# Reshaping a minibinder against a DUF1027 protein

Target, a DUF1027 domain-containing protein from Jeotgalicoccus: MITIDHMNFELVENYRDAFDEKVFIEKYSELLNKYDYIVGDVGYEKLRLAGFYKNSKRKVEPDKRVNAIEEYLNEYCNFGCAYFILRKVSKQELKEQAEKSVPEPTEEVNEEAGS

Starting minibinder, 94 residues: QLNKEERDLLEDYERQAKDYLKDLVYEALDDDDDEDDEKLYKKVVSKGFKFIGKQLAEAEKLVNENEDNASDILKKMLSKITTAIDNFVKKALQ

Predicted complex (target, then binder):
């Protein structure tokens, strides 16, 4: 779970260990706040961030939906380039997750071994 | 002169701002799939890209004048630029 301001993100894909939280936070901007997904790629030795919407969102260009991420990566991320995909976790979803996991010991975070 | 990291950040923010603009214009016009909406989309986006370029050129000047605070200056300017883009689209589509 990654937190920026009041937003929470779940790392749903981390191809070739592309995700670095410090670099992500440095490159993040409020221009990305409205997206449901954030894709980062390191195709040209620099992290690039791009936003995408969930497939059900209305009034969105088709190439900006989550099911277009593969085509985006094929075009902008050279073959085998490292990339990651973050999904924004809604406030309601966090509430539901917290209620569901209350009976478990949930304080096990990643250890220095890099999980 | 901007260092490599500052230049890369500005380029990334410009791409993000242009995508943001396109999304706003598309959302406002996508109710109908006609030629007039497509022409208006292209016109407003083209003008919006020039507007964004001017906003980011101003941010670049501020970063050059205050190199020690580049990241903070850029993020502060992006808040203003985001608002400016919102207003630009509203006026362009009235």
């Amino acid at each position: 779970m990654i937190t920026i301001d009041h937003m929470n993100f779940e790392l749903v894909e981390n191809y070739r260990d592309a995700f670095d939280e410090k670099v992500f936070i440095e490159k993040y901007s409020e221009l990305l706040n409205k997206y449901d997904y954030i894709v980062g790629d390191v195709g040209y030795e620099k992290l690039r961030l791009a936003g995408f919407y969930k497939n059900s969102k209305r009034k969105v260009e088709p190439d900006k939906r989550v099911n277009a991420i593969e085509e985006y990566l094929n075009e902008y991320c050279n073959f085998g380039c490292a990339y990651f995909i973050l999904r924004k976790v809604s406030k309601q979803e966090l509430k539901e997750q917290a209620e569901k996991s209350v009976p478990e010991p949930t304080e096990e975070v990643n250890e220095e071994a890099g999980s | 002169q901007l260092n490599k990291e500052e230049r890369d950040l500005l380029e990334d923010y410009e791409r993000q701002a242009k995508d943001y603009l396109k999304d706003l214009v598309y959302e406002a016009l996508d109710d109908d799939d006609d030629e007039d909406d497509e022409k208006l989309y292209k016109k407003v986006v083209s003008k919006g890209f020039k507007f964004i370029g001017k906003q980011l050129a101003e941010a670049e000047k501020l970063v050059n004048e205050n190199e020690d605070n580049a990241s903070d200056i850029l993020k502060k300017m992006l808040s203003k630029i985001t608002t400016a883009i919102d207003n630009f689209v509203k006026k362009a589509l009235q």

The binder's first helix crosses the target's hydrophobic L31 and L32, between target K27 and K46 at one end and the K59–E61 loop at the other. Its third helix meets the target around E26 and E30.

All structures and outcomes here are computer predictions, not measurements. Each variant is compared with its parent, the best design so far.

## Q16Y and E27D

With Q16Y and E27D, the variant scores far below the parent. Binder Y16 still touches target L31 and L32 but lacks glutamine's hydrogen bond to S29, while the shorter binder D27 hardly reaches target K59. Binder K75 also loses its backbone hydrogen bonds to the target, suggesting a wider disturbance.

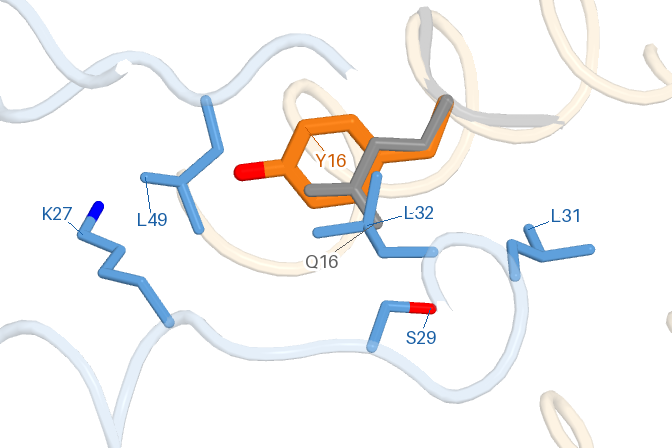
Q16Y beside target S29, L31 and L32, with the old side chain gray, the new one orange and target residues blue. Throughout, dashed lines are the polar contacts of just the one model drawn; the text follows the consensus of the predictions, so the two can differ.

## Y13L and L78A

Together, Y13L and L78A are predicted to strengthen binding, and both are carried forward. The new side chains, on the first and third helices, only graze target S29 and L31. Although binder T82 loses contacts, D8 gains a salt bridge to target K27, Q16 bonds to that residue's backbone, and L9 reaches target E26. Less bulk may let the first helix settle closer.

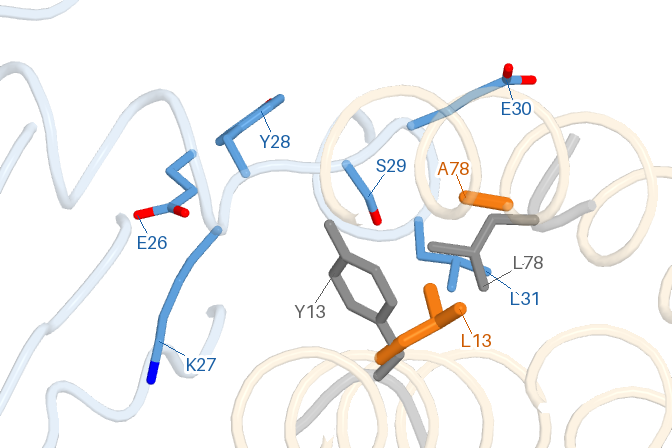
Y13L and L78A opposite target E26 through L31.

## Q16V and D19Y

The Q16V, D19Y variant is a poorer predicted binder. Valine keeps the contacts with target L31 and L32, but its side chain cannot hydrogen-bond to target K27 or S29. Binder Y19 trades a salt bridge with target K64 for packing and a bond to the target G51 backbone, apparently too little compensation.

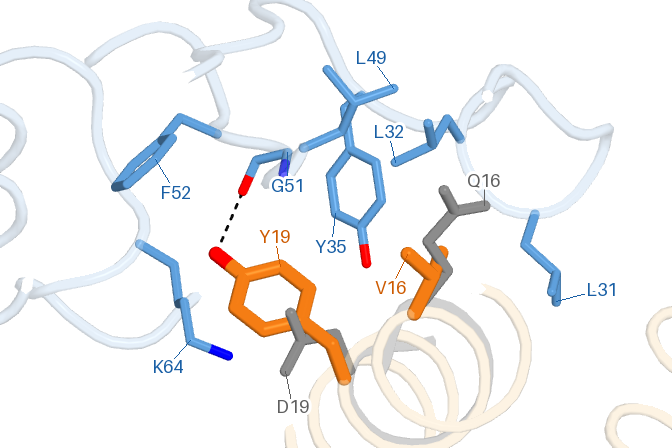
Q16V and D19Y among target L31, L32, Y35, G51 and K64.

## L13T and Y41K

Combining L13T with Y41K is predicted to weaken binding. On the second helix, binder K41 loses tyrosine's hydrogen bond to target E61 and forms no salt bridge, despite its complementary charge. Binder T13 only brushes target L31, and D8 and L9 lose their hold on target K27.

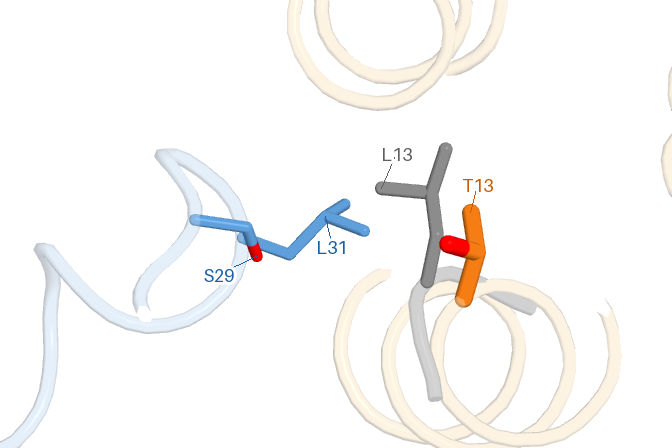
L13T near target S29 and L31.

## D8A, Y41N and K75T

A design carrying D8A, Y41N and K75T is expected to be a much weaker binder. Each shorter side chain gives up a polar link: respectively, the salt bridge to target K27, the hydrogen bond to target E61 and the bond to the target I25 backbone. Their individual costs cannot be separated.

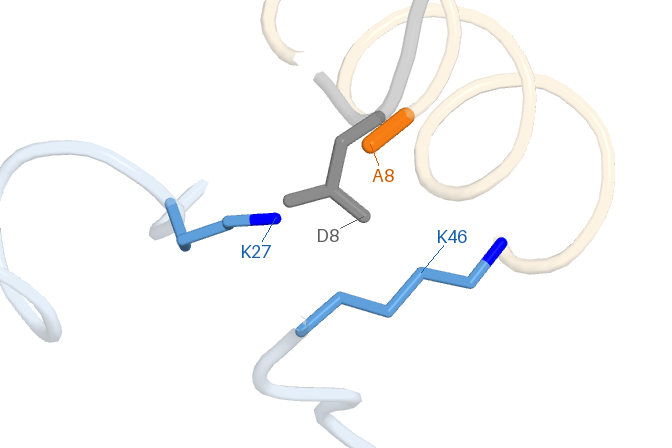
D8A with target K27 and K46.

## Y20W, D23N and Y26M

Y20W, D23N and Y26M together score far below the parent. Binder W20 and M26 retain their predecessors' partners, while neutral N23 keeps a hydrogen bond to target Y35 but loses the one to Y53. Distant contacts with target E26 and K27 also disappear, so the helix may sit differently.

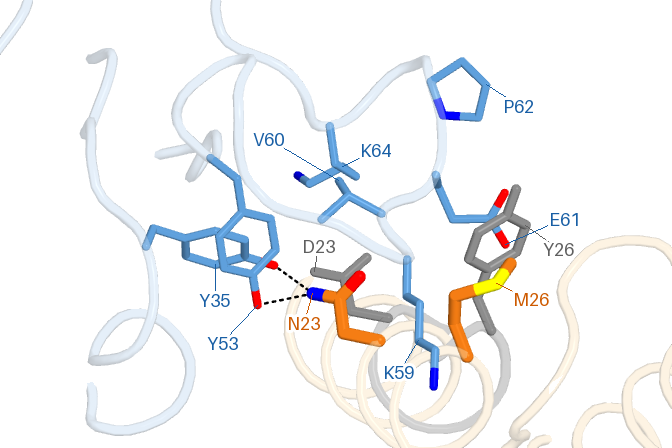
D23N and Y26M against target Y35, Y53 and K59 through P62.

## A17L, K22F and D23N

The changes A17L, K22F and D23N yield a far poorer predicted binder. It cannot be placed reliably on the target, so its contacts are unknown. In the parent, A17 rests against target L31 and D23 bonds to target Y35 and Y53, making crowding and weakened hydrogen bonding plausible causes.

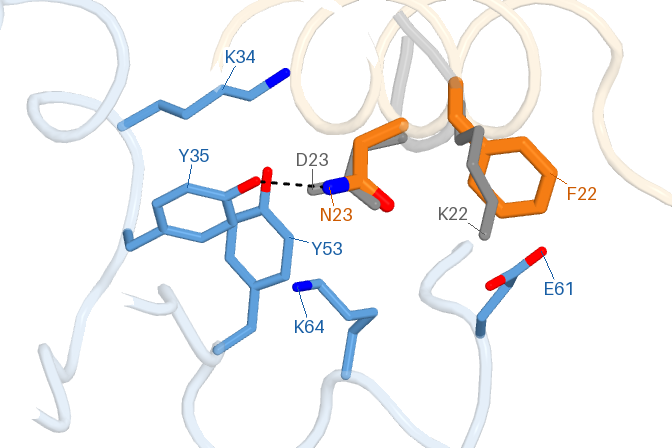
D23N and K22F with target K34, Y35, Y53, E61 and K64.

## K4R and Y26M

With K4R and Y26M, the design is expected to be a weaker binder. Binder position 4 had little contact to lose. Binder Y26, however, spanned target K59, V60 and E61, whereas methionine here reaches only K59. A broad ring may cover this loop better than a flexible chain.

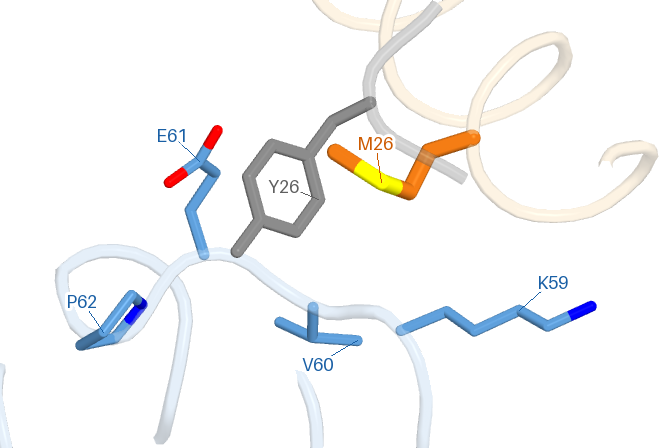
Y26M beside target K59 through P62.

## A17L and S71H

A17L paired with S71H is predicted to weaken binding sharply. Binder H71 loses serine's hydrogen bond to the target E26 backbone. Binder L17 still meets target L31, but L9 leaves target E26 and K27, as though added bulk displaces the helix.

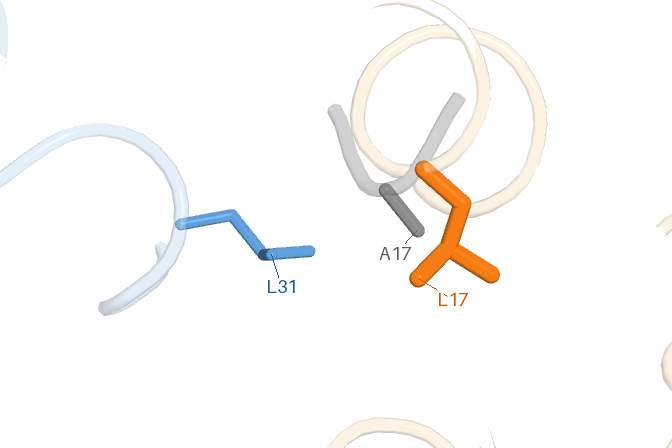
A17L facing target L31.

## A17I, Y26W and A78S

The A17I, Y26W, A78S variant scores far below the parent. Binder W26 misses target K59, branched I17 keeps contact with target L31, and S78 stays marginal. These modest differences do not explain so large a drop.

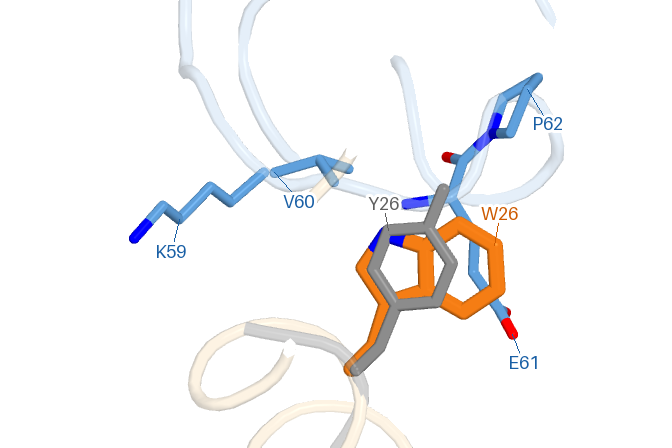
Y26W alongside target K59, V60 and E61.

## L9I and Y20K

Introducing L9I and Y20K makes a much poorer predicted binder. Isoleucine branches nearer the backbone than leucine and loses contact with target E26 and K27. Binder K20 keeps target L31 but leaves target K34, perhaps because the two positive charges repel.

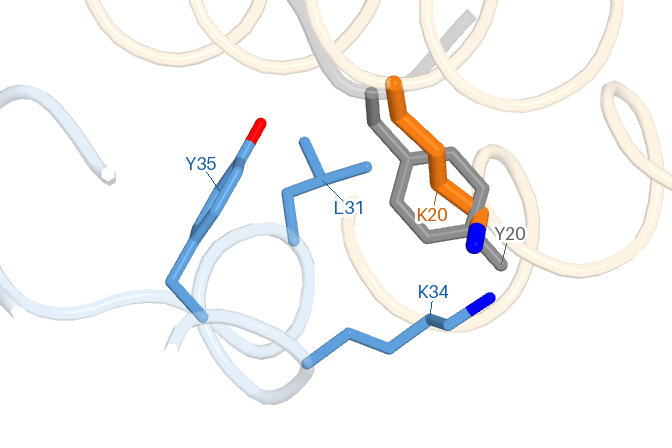
Y20K near target L31, K34 and Y35.

## L13F and Y20A

L13F and Y20A jointly score below the parent. Binder F13 gains contact with target S29 and L31. Binder A20 bonds to target K34 through its backbone but lacks the ring that covered target L31 and K34, a loss that may outweigh the gains.

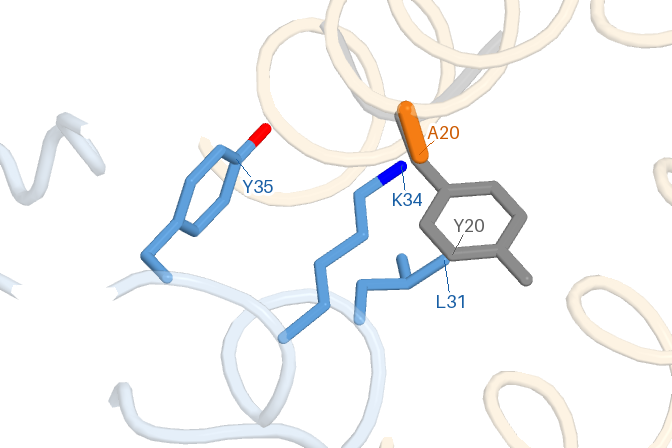
Y20A with target L31, K34 and Y35.

## L9N, A17H and E27D

The L9N, A17H, E27D variant is expected to be a far weaker binder. No dependable model of the complex emerges to explain why. Polar side chains may be poor substitutes where binder L9 lay against target E26 and K27, and A17 against target L31.

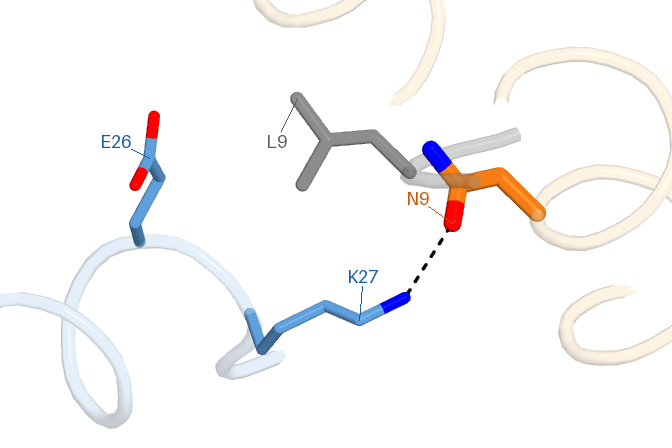
L9N with target E26 and K27.

## K22R, L24Q and T82I

K22R, L24Q and T82I produce a better predicted binder, which becomes the parent. Binder R22 forms a salt bridge with target E61, despite the positive target K64 nearby. Binder Q24 hydrogen-bonds to target K34, and nonpolar I82 lies against target E30 and L31. Each turns a glancing contact into a chemically matched one, so any may contribute.

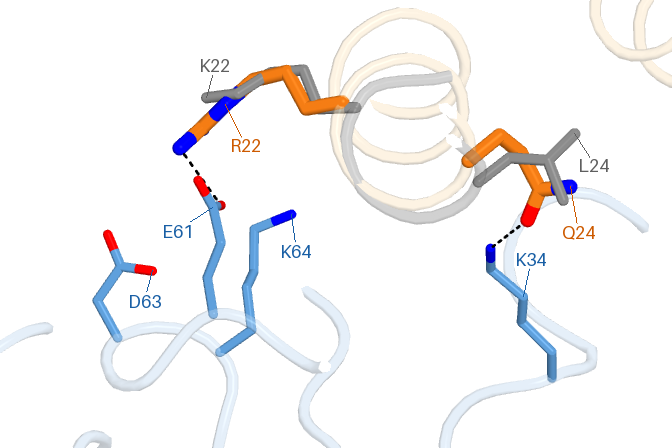
K22R and L24Q among target K34, E61 and K64.

## D33I and K42N

With D33I and K42N, the variant scores about level with the parent, which is retained. Neither binder position, one in a loop and one on the second helix, engages the target consistently before or after.

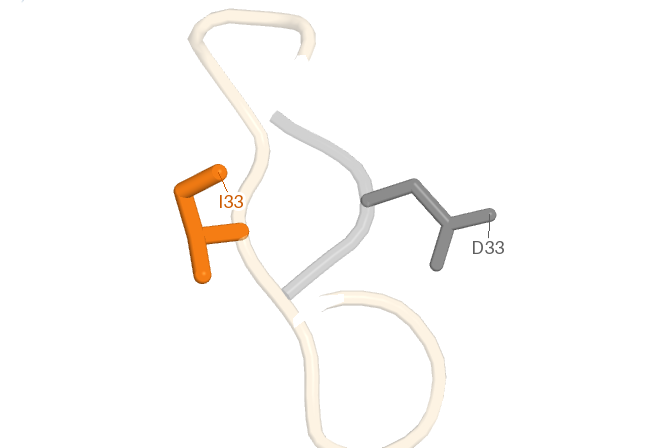
D33I, with the old binder overlaid on the new pose and no target residue near enough to draw.

## E11R, R15Y and E27Q

The combination of E11R, R15Y and E27Q is predicted to weaken binding. Reversing the charge at binder position 11 removes a salt bridge to target K46, and binder R22 also loses its bridge to target E61. Binder Y15 and Q27 keep their neighbors, so the lost charge pairs are a plausible cause.

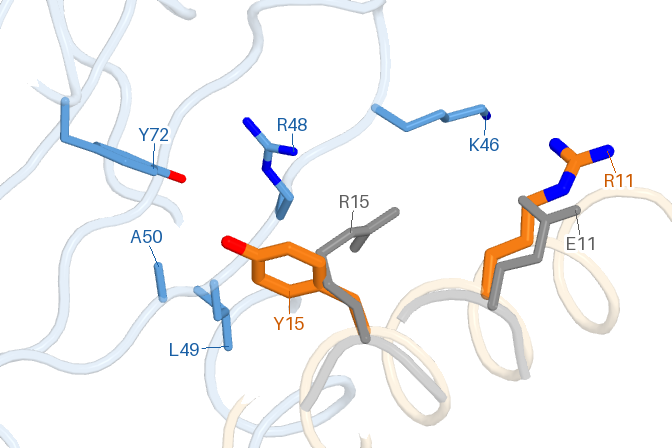
R15Y and E11R near target K46, R48 and A50.

## L13A and R22Y

L13A with R22Y scores below the parent. Alanine scarcely reaches target L31, and uncharged tyrosine cannot replace the salt bridge to target E61. Binder Y41 loses its hydrogen bond to that glutamate as well.

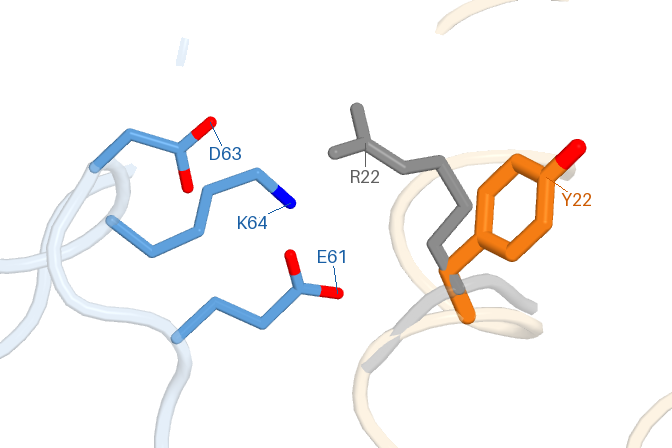
R22Y with target E61, D63 and K64.

## S71K and A78I

The S71K, A78I variant is a poorer predicted binder. Binder I78 gains contact with target E30 and L31, but K71 forfeits the bond to the target E26 backbone, and binder D8 and L9 disengage from target K27. Larger side chains here may hold the first helix away.

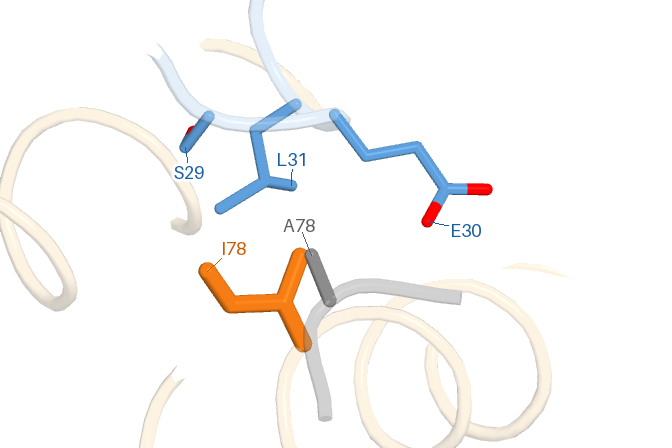
A78I opposite target S29, E30 and L31.

## The resulting design

The best predicted binder carries Y13L, K22R, L24Q, L78A and T82I: QLNKEERDLLEDLERQAKDYLRDQVYEALDDDDDEDDEKLYKKVVSKGFKFIGKQLAEAEKLVNENEDNASDILKKMASKIITAIDNFVKKALQ

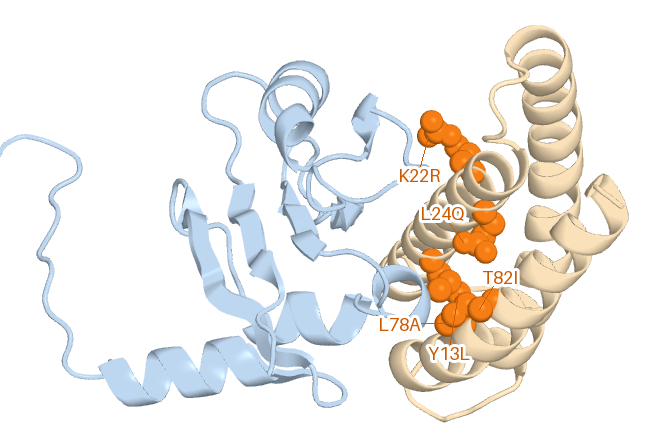
The final complex, with the target pale blue, the binder pale orange and side chains that differ from the start as orange spheres.

## What the target asks of a binder

Because changes came in groups, preferences at single positions are inferences. Around target L31, the predictions favor moderate hydrophobic side chains at binder positions 13 and 82, tyrosine at 20, and small alanines at 17 and 78.

They also favor a polar border. Binder Q16 bonds to target K27 and S29, S71 and K75 to the target backbone near E26, D23 to target Y35 and Y53, and Q24 to target K34. At one end, binder L9 and the acidic D8 and E11 engage the target's K27 and K46 region. At the other, binder Y26 covers the target loop while R22 and Y41 hold its E61.

The predictions argue against enlarging binder positions 17, 71 or 78, replacing its tyrosines at 20, 26 or 41, and trading hydrogen bonds or salt bridges for extra packing.